Student: What is the target, and where does the binder sit?

Tutor: It is a rod shape-determining protein from Bacteroidota, possibly just one domain. The site takes in an exposed strand, a neighbouring helix and nearby loops. All structures and binding effects here are inferred by computation, not observed.

Student: The target sequence is: MIRLFKKVQIHVKFYRNEIEVTRVDTNRCIKRSTNHLFSTDRLVIADFHNAEYHLTSLIKELMEGKSMVINKLIMIMQQMIEYPDGLSETEKRALRDLAEHAGAVEVYVLDHSKEINNQNLQDLINKN

The starting binder, a nanobody, is: QVQLVETGGGLVQAGGSLRLSCAASGSTSRIAISGWFRQAPGKEREFVATIKRFTGDTYYADSVKGRFTISRDNGKNMVYLQMHSLKPEDTAIYYCAALLVVYGGRDEPYFYWGQGTQVTVSS

Backbone model:
Amino acid sequence: MIRLFKKVQIHVKFYRNEIEVTRVDTNRCIKRSTNHLFSTDRLVIADFHNAEYHLTSLIKELMEGKSMVINKLIMIMQQMIEYPDGLSETEKRALRDLAEHAGAVEVYVLDHSKEINNQNLQDLINKN
Amino acid sequence: QVQLVETGGGLVQAGGSLRLSCAASGSTSRIAISGWFRQAPGKEREFVATIKRFTGDTYYADSVKGRFTISRDNGKNMVYLQMHSLKPEDTAIYYCAALLVVYGGRDEPYFYWGQGTQVTVSS
């Protein structure tokens, strides 16, 4: 029964009108901008619908193929644009909602200041 | 916290059809995966079907593929299991289950369970 589920960790970096998705277990990475703009000068996630569409399409491409098991997506959502005061609660909520709409069952939200490598990513996820 | 209530169980003859419903209440916006499990007398609870809330992706146990269909209505917070070509070995208590999204600090999903509804398939 438990072997029905496989945990797949995805690191998502948000830049202005560009998203980078990395599947942690394989290091497969797709970084792509979009003409369906989701950012403004003031907000990285300004158009939720356009961000959702772009993210969802990248996740589908990243996860290519059919799975014999249900993938539990653990998504680390990181906003890479430097803000002096970090992320507002509204900005954090947008990132959490985007992850859920892309199929995440576990969501972490980070701002630009957190350096993430394979080791400290596992520390963040596994401590819980 | 979510509460799950199953309905639609009952007695049906082999070859028949039955539709189970699961109504969710509480923190339903956080449900990431919904599903159905079943437990026959003297057996362990086993997986039947799941559906991802937002993407709609479905998964089925091999024993029910082609006969059972899971679906959802997010607006009504309902999940359904349409069962066709029922067999005596489908006799079990059927449980609705929900897995909620967790935000930071936790890596184990929590399954919430309904009370179950009896499905009995007579030959």

How do they meet?

Tutor: Numbering runs sequentially along each chain, without an antibody scheme. The binder's CDR3 pairs its backbone with target Val105 and Val107, while its Tyr103 reaches Arg96 and Glu100 on the helix. CDR2 meets target Val69 to Asn71, Glu100 and His101. CDR1 leans on Val105, and the framework touches the target's N-terminus.

Student: Each round mutates the incumbent, the best design so far. What do Tyr59Phe and Val102Arg do?

Tutor: The pair scores above the start and becomes the incumbent. In CDR2, Phe59 keeps target Val69 and Ile70 and adds Leu4 and Met68, a greasy patch suited to a bare ring. In CDR3, Arg102 preserves the backbone pairing and the Glu106 contact, and is long enough to hydrogen-bond to the backbone of target Asn128. Either could explain the gain, which comes despite binder Tyr103 losing Val107 and binder Phe111 losing Phe5.

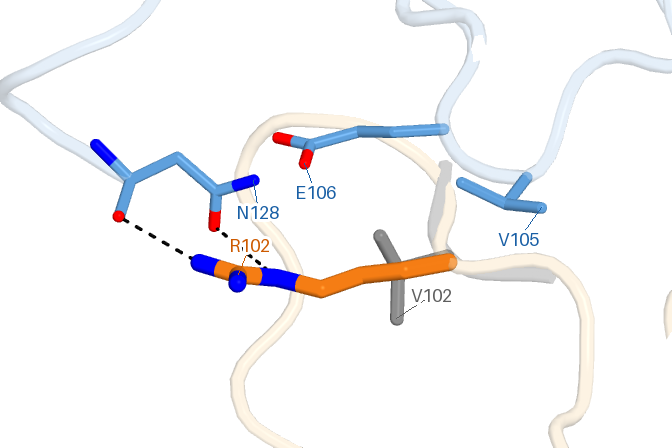
Val102Arg beside target Val105, Glu106 and Asn128, with the old side chain gray, the new one orange and the target blue. Each close-up shows one of several predicted models, with close polar atoms joined by dashes; the text goes by what most predictions agree on, which may be fewer bonds.

Student: What about Phe54Asn, Tyr103Phe and Gly104Asp?

Tutor: That variant is inferior by the score. Asn54 trades ring contact with target Glu100 for a hydrogen bond to its backbone. Phe103 gains Val107 but, lacking a hydroxyl, loses its hydrogen bond to Glu100. Asp104 keeps the backbone bond to Val107 and adds a charge with no new partner. No single mutation can be blamed.

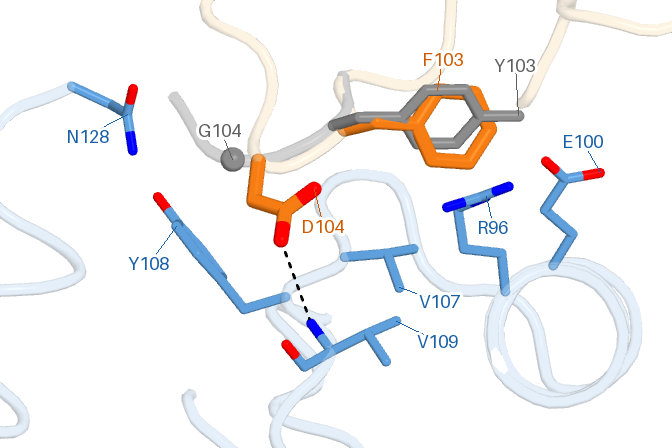
Tyr103Phe and Gly104Asp with target Arg96, Glu100 and Val107 to Val109.

Student: And Ala32Leu, Thr55Met and Val101Thr?

Tutor: They score far below the incumbent, and no reliable complex emerges. Binder Ala32 rests against target Val105, Thr55 grazes His101 to Gly103, and Val101 lies against Glu100. Extra bulk or the new hydroxyl may be unwelcome, but there are no new contacts to check.

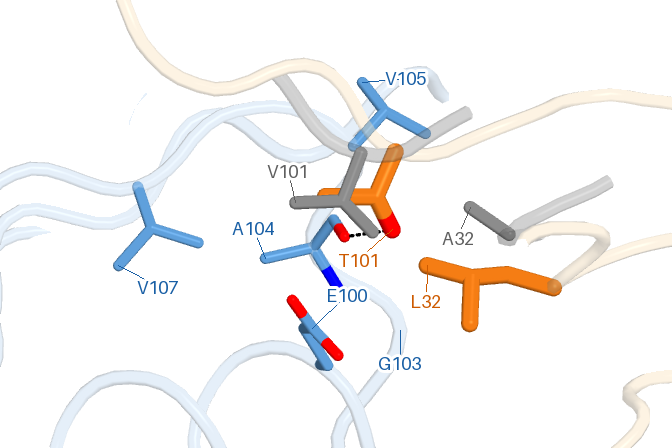
Val101Thr and Ala32Leu near target Glu100, Val105 and Val107.

Student: How do Thr55Gly and Val101Arg fare?

Tutor: They are predicted to destabilize the complex greatly, leaving its arrangement uncertain. Arginine near target Glu100 sounds attractive, yet this spot may need valine's compact, nonpolar shape, which would fit the threonine result too. Both rounds also alter binder Thr55, however.

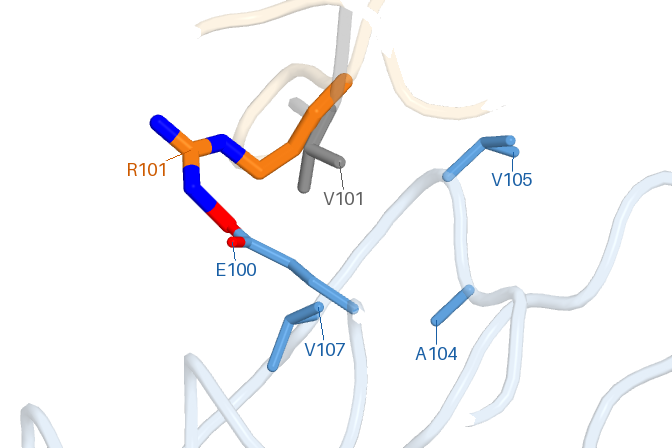
Val101Arg near target Glu100, Ala104, Val105 and Val107.

Student: What happens with Ala32Phe and Lys52Tyr?

Tutor: The design is far inferior by the score, with no trustworthy placement. A ring at binder position 32 may crowd target Val105, and tyrosine removes the lysine that hydrogen-bonds to the backbone of target Asn71.

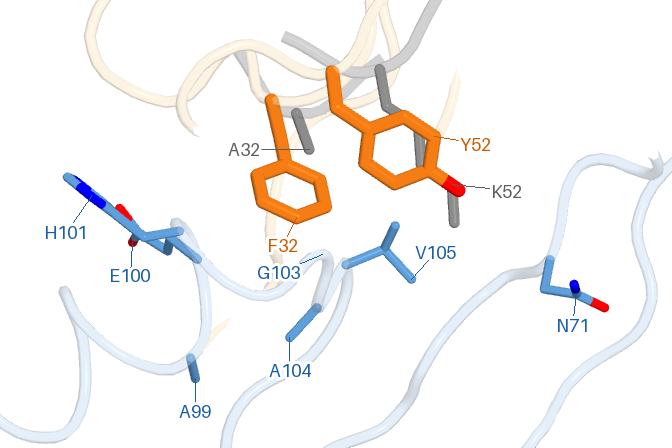
Ala32Phe and Lys52Tyr with target Asn71, Glu100, His101 and Val105.

Student: And Tyr103Trp with Gly104Phe?

Tutor: This pair scores far below the incumbent. Trp103 keeps tyrosine's contacts, including the Glu100 hydrogen bond, and adds target Val107. Phe104 reaches target Tyr108 and Asn128 but loses the backbone bond to Val107. I infer that added side-chain contact cannot make up for disturbed strand pairing.

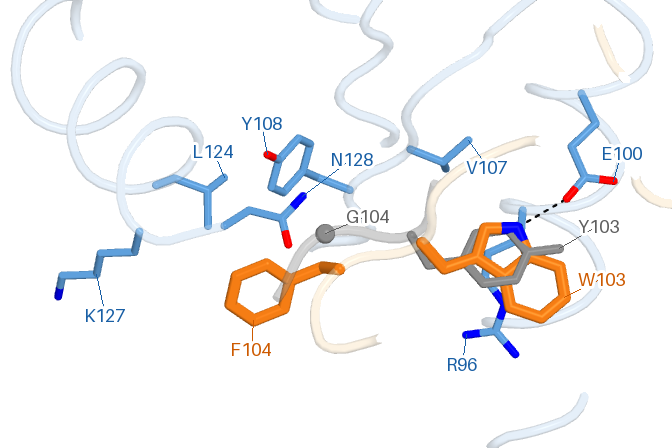
Tyr103Trp and Gly104Phe among target Arg96, Glu100, Val107, Tyr108 and Asn128.

Student: What of Phe59Tyr, Arg102Tyr and Arg106Ser?

Tutor: A large destabilization is predicted, and the binder finds no dependable position. Binder Arg106 only brushes target Asn128, whereas Phe59 covers the greasy patch and Arg102 pairs with the strand. The starting design docks with Tyr59, so suspicion leans toward Tyr102.

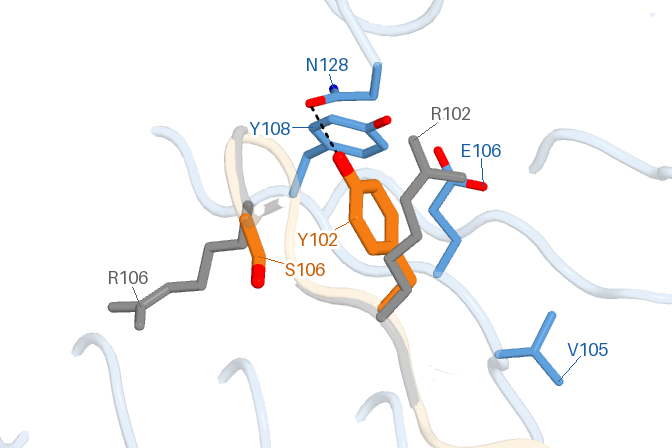
Arg102Tyr and Arg106Ser near target Val105, Glu106, Tyr108 and Asn128.

Student: What comes of Gly104Gln and Asp107Gly?

Tutor: They are predicted to stabilize the complex greatly, and both carry forward. Gln104 keeps the backbone bond to target Val107, lies against Tyr108 and hydrogen-bonds to the backbone of Val109. A flexible, neutral amide seems able to extend the pairing without disrupting it. Binder position 107 has no lasting contact before or after, though glycine could help the loop bend. Binder Tyr103 regains Val107 and Phe111 regains Phe5, while Arg102 and Gly105 give up hydrogen bonds to target Asn128.

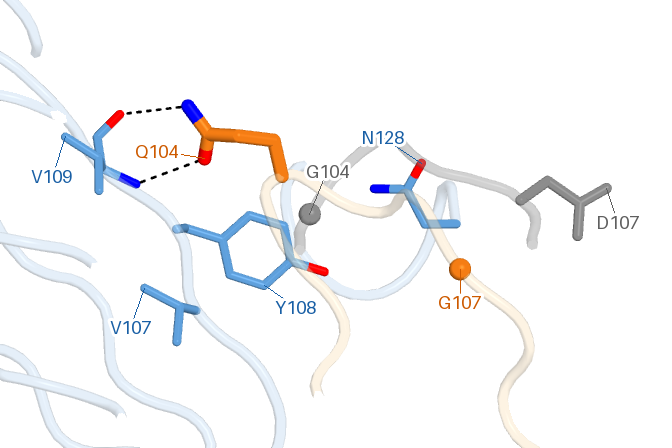
Gly104Gln and Asp107Gly with target Val107, Tyr108, Val109 and Asn128.

Student: And Ser29Leu with Phe54Gly?

Tutor: The variant scores about level with the incumbent, which stays. Leu29 loses serine's faint touch on target Glu100, Gly54 only skims Glu100 and His101, and binder Arg102 recovers its bond to Asn128. The Phe54 ring appears dispensable, at least in this combination.

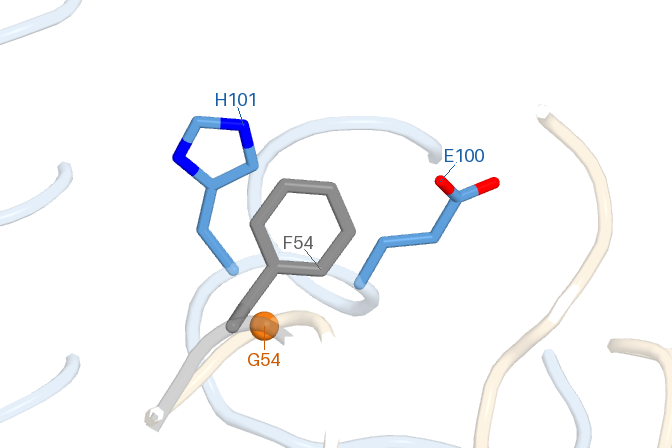
Phe54Gly beside target Glu100 and His101.

Student: What about Arg102Tyr and Phe111Val?

Tutor: They score far below the incumbent, without a credible docked structure. Arg102 by now forms a salt bridge with target Glu106, which tyrosine cannot do, and valine removes the CDR3 ring that meets target Phe5. Either loss could matter.

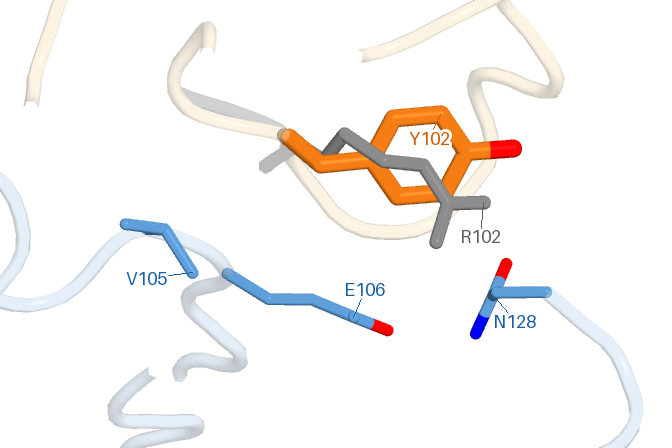
Arg102Tyr near target Val105, Glu106 and Asn128.

Student: How about Phe54Ser, Phe59Leu and Phe111Ala?

Tutor: By the score, that is far inferior. Ser54 hydrogen-bonds to the backbone of target Glu100 and His101, and binder Tyr110 gains a bond to Glu106. But Leu59 merely brushes target Ser67 and Val69, and Ala111 leaves Phe5. The polar gains apparently cannot replace the lost aromatic surface.

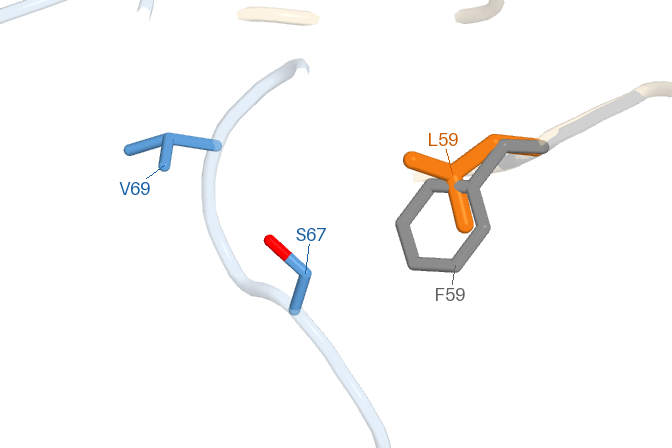
Phe59Leu near target Ser67 and Val69, with the old binder laid onto the new pose.

Student: And Phe59Tyr with Phe111Leu?

Tutor: These are predicted to destabilize the complex greatly. Tyr59 retains only target Ile70, and Leu111 leaves Phe5 for a glancing touch on Ile2. The binder's Lys52 bond to Asn71 and Arg102 salt bridge also vanish. Valine, alanine and leucine at 111 all accompany large drops, suggesting the ring matters, though it is never changed alone.

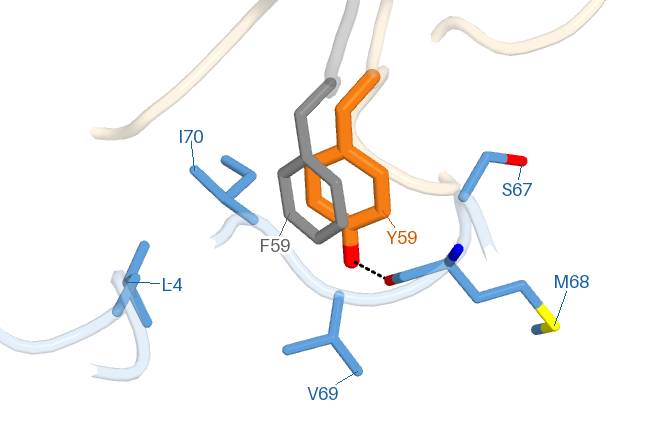
Phe59Tyr with target Leu4 and Ser67 to Ile70.

Student: What do Phe54Lys and Thr55Trp give?

Tutor: A design scoring far below the incumbent. Lys54 keeps target His101 but loses Glu100, despite the opposite charge. Trp55 reaches target Thr56 and His101, bonding to the latter's backbone. These contacts do not explain so large a drop.

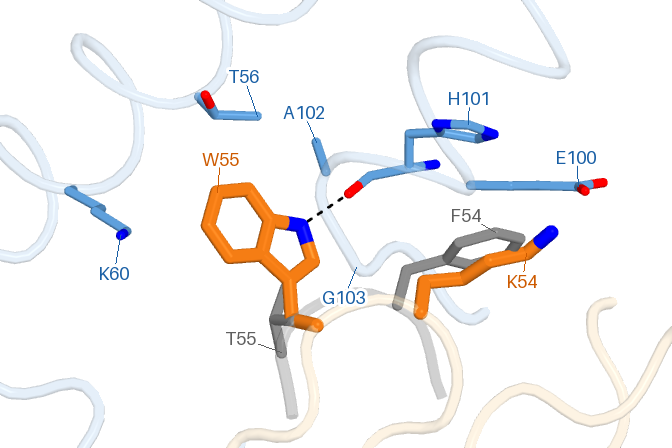
Thr55Trp and Phe54Lys near target Thr56, Glu100 and His101.

Student: What about Leu99Ile and Tyr103Phe?

Tutor: Together they are far inferior by the score. In CDR3, Ile99 shifts from target Val105 to Phe5, while Phe103 keeps Arg96 and Val107 but swaps Val109 for Glu100. Both mutations look conservative, yet the changed branching or missing hydroxyl may spoil a close fit.

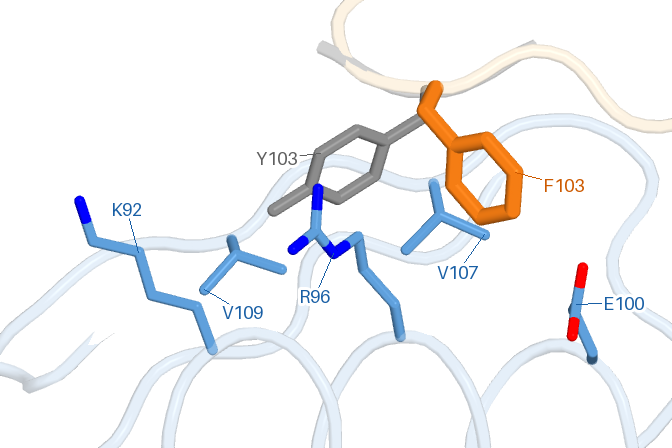
Tyr103Phe among target Lys92, Arg96, Glu100, Val107 and Val109.

Student: And Arg30Gln with Phe54Asn?

Tutor: The prediction is a large destabilization. Gln30 removes a CDR1 positive charge near target Arg96, which might be expected to help, but makes no steady contact. Asn54 bonds to the Glu100 backbone and leaves His101, and binder Leu99 loses Val105. Since glycine at 54 is tolerated, the missing ring alone is an unlikely explanation.

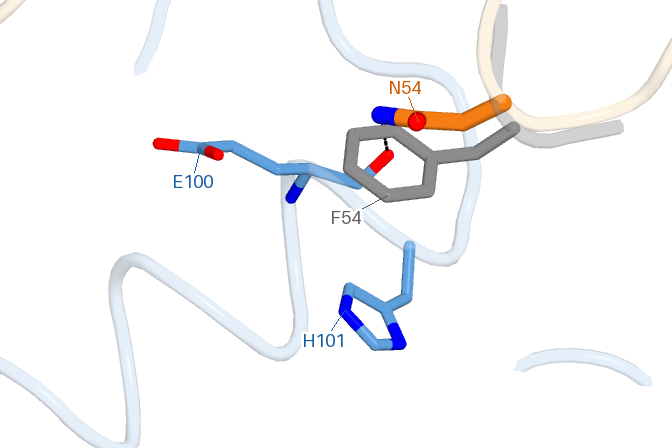
Phe54Asn beside target Glu100 and His101.

Student: How do Ile33Met, Thr50Ile and Phe59Tyr do?

Tutor: They are superior by the score and become the incumbent. In CDR2, Ile50 keeps target Ile70 and adds Phe5, putting hydrocarbon where threonine has a hydroxyl. In CDR1, Met33 trades firm contact with Val105 for light touches on Phe5, Ile70 and Val105. Tyr59 again retains only Ile70. Ile50 is a plausible source of the gain, but is not isolated.

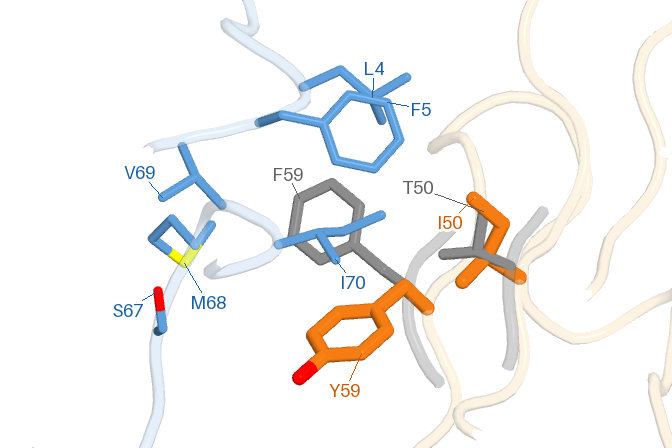
Phe59Tyr and Thr50Ile with target Leu4, Phe5 and Ser67 to Ile70.

Student: Which design is best overall?

Tutor: That one, which scores far above the start and has a confidently predicted interface. It carries Ile33Met, Thr50Ile, Val102Arg, Gly104Gln and Asp107Gly, with position 59 back at tyrosine.

Its sequence is: QVQLVETGGGLVQAGGSLRLSCAASGSTSRIAMSGWFRQAPGKEREFVAIIKRFTGDTYYADSVKGRFTISRDNGKNMVYLQMHSLKPEDTAIYYCAALLVRYQGRGEPYFYWGQGTQVTVSS

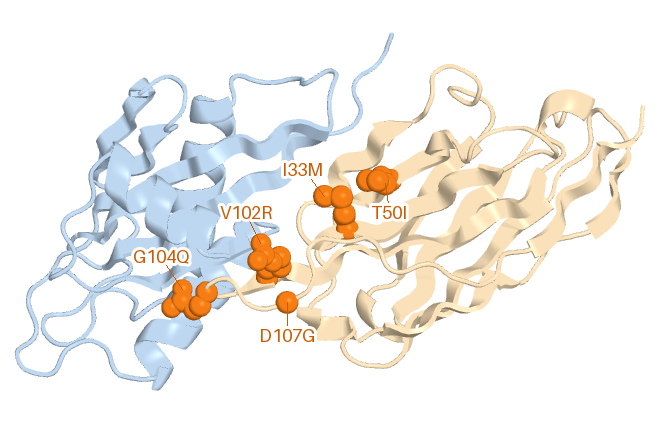
The whole final complex, with the target pale blue, the binder pale orange and side chains that differ from the start as orange spheres.

Student: So what does this target want from a binder?

Tutor: The predictions favor a CDR3 paired along target Val105 to Val109, with Arg102 meeting Glu106, Tyr103 against Arg96, and Gln104 reaching Tyr108 and Val109, accompanied by Gly107. They also favor nonpolar cover for target Leu4, Phe5 and Ile70, from binder Phe37, Phe47, Ile50, Phe111 and either ring at 59. Binder Ala32, Leu99 and Val101 fit around target Val105, and Lys52 holds the Asn71 backbone.

They disfavor bulk at binder positions 32 and 55, polar residues at 54 and 101, rings at 102 and 104, replacing Tyr103, and shrinking Phe111. Those warnings come from combined mutations, so each is provisional.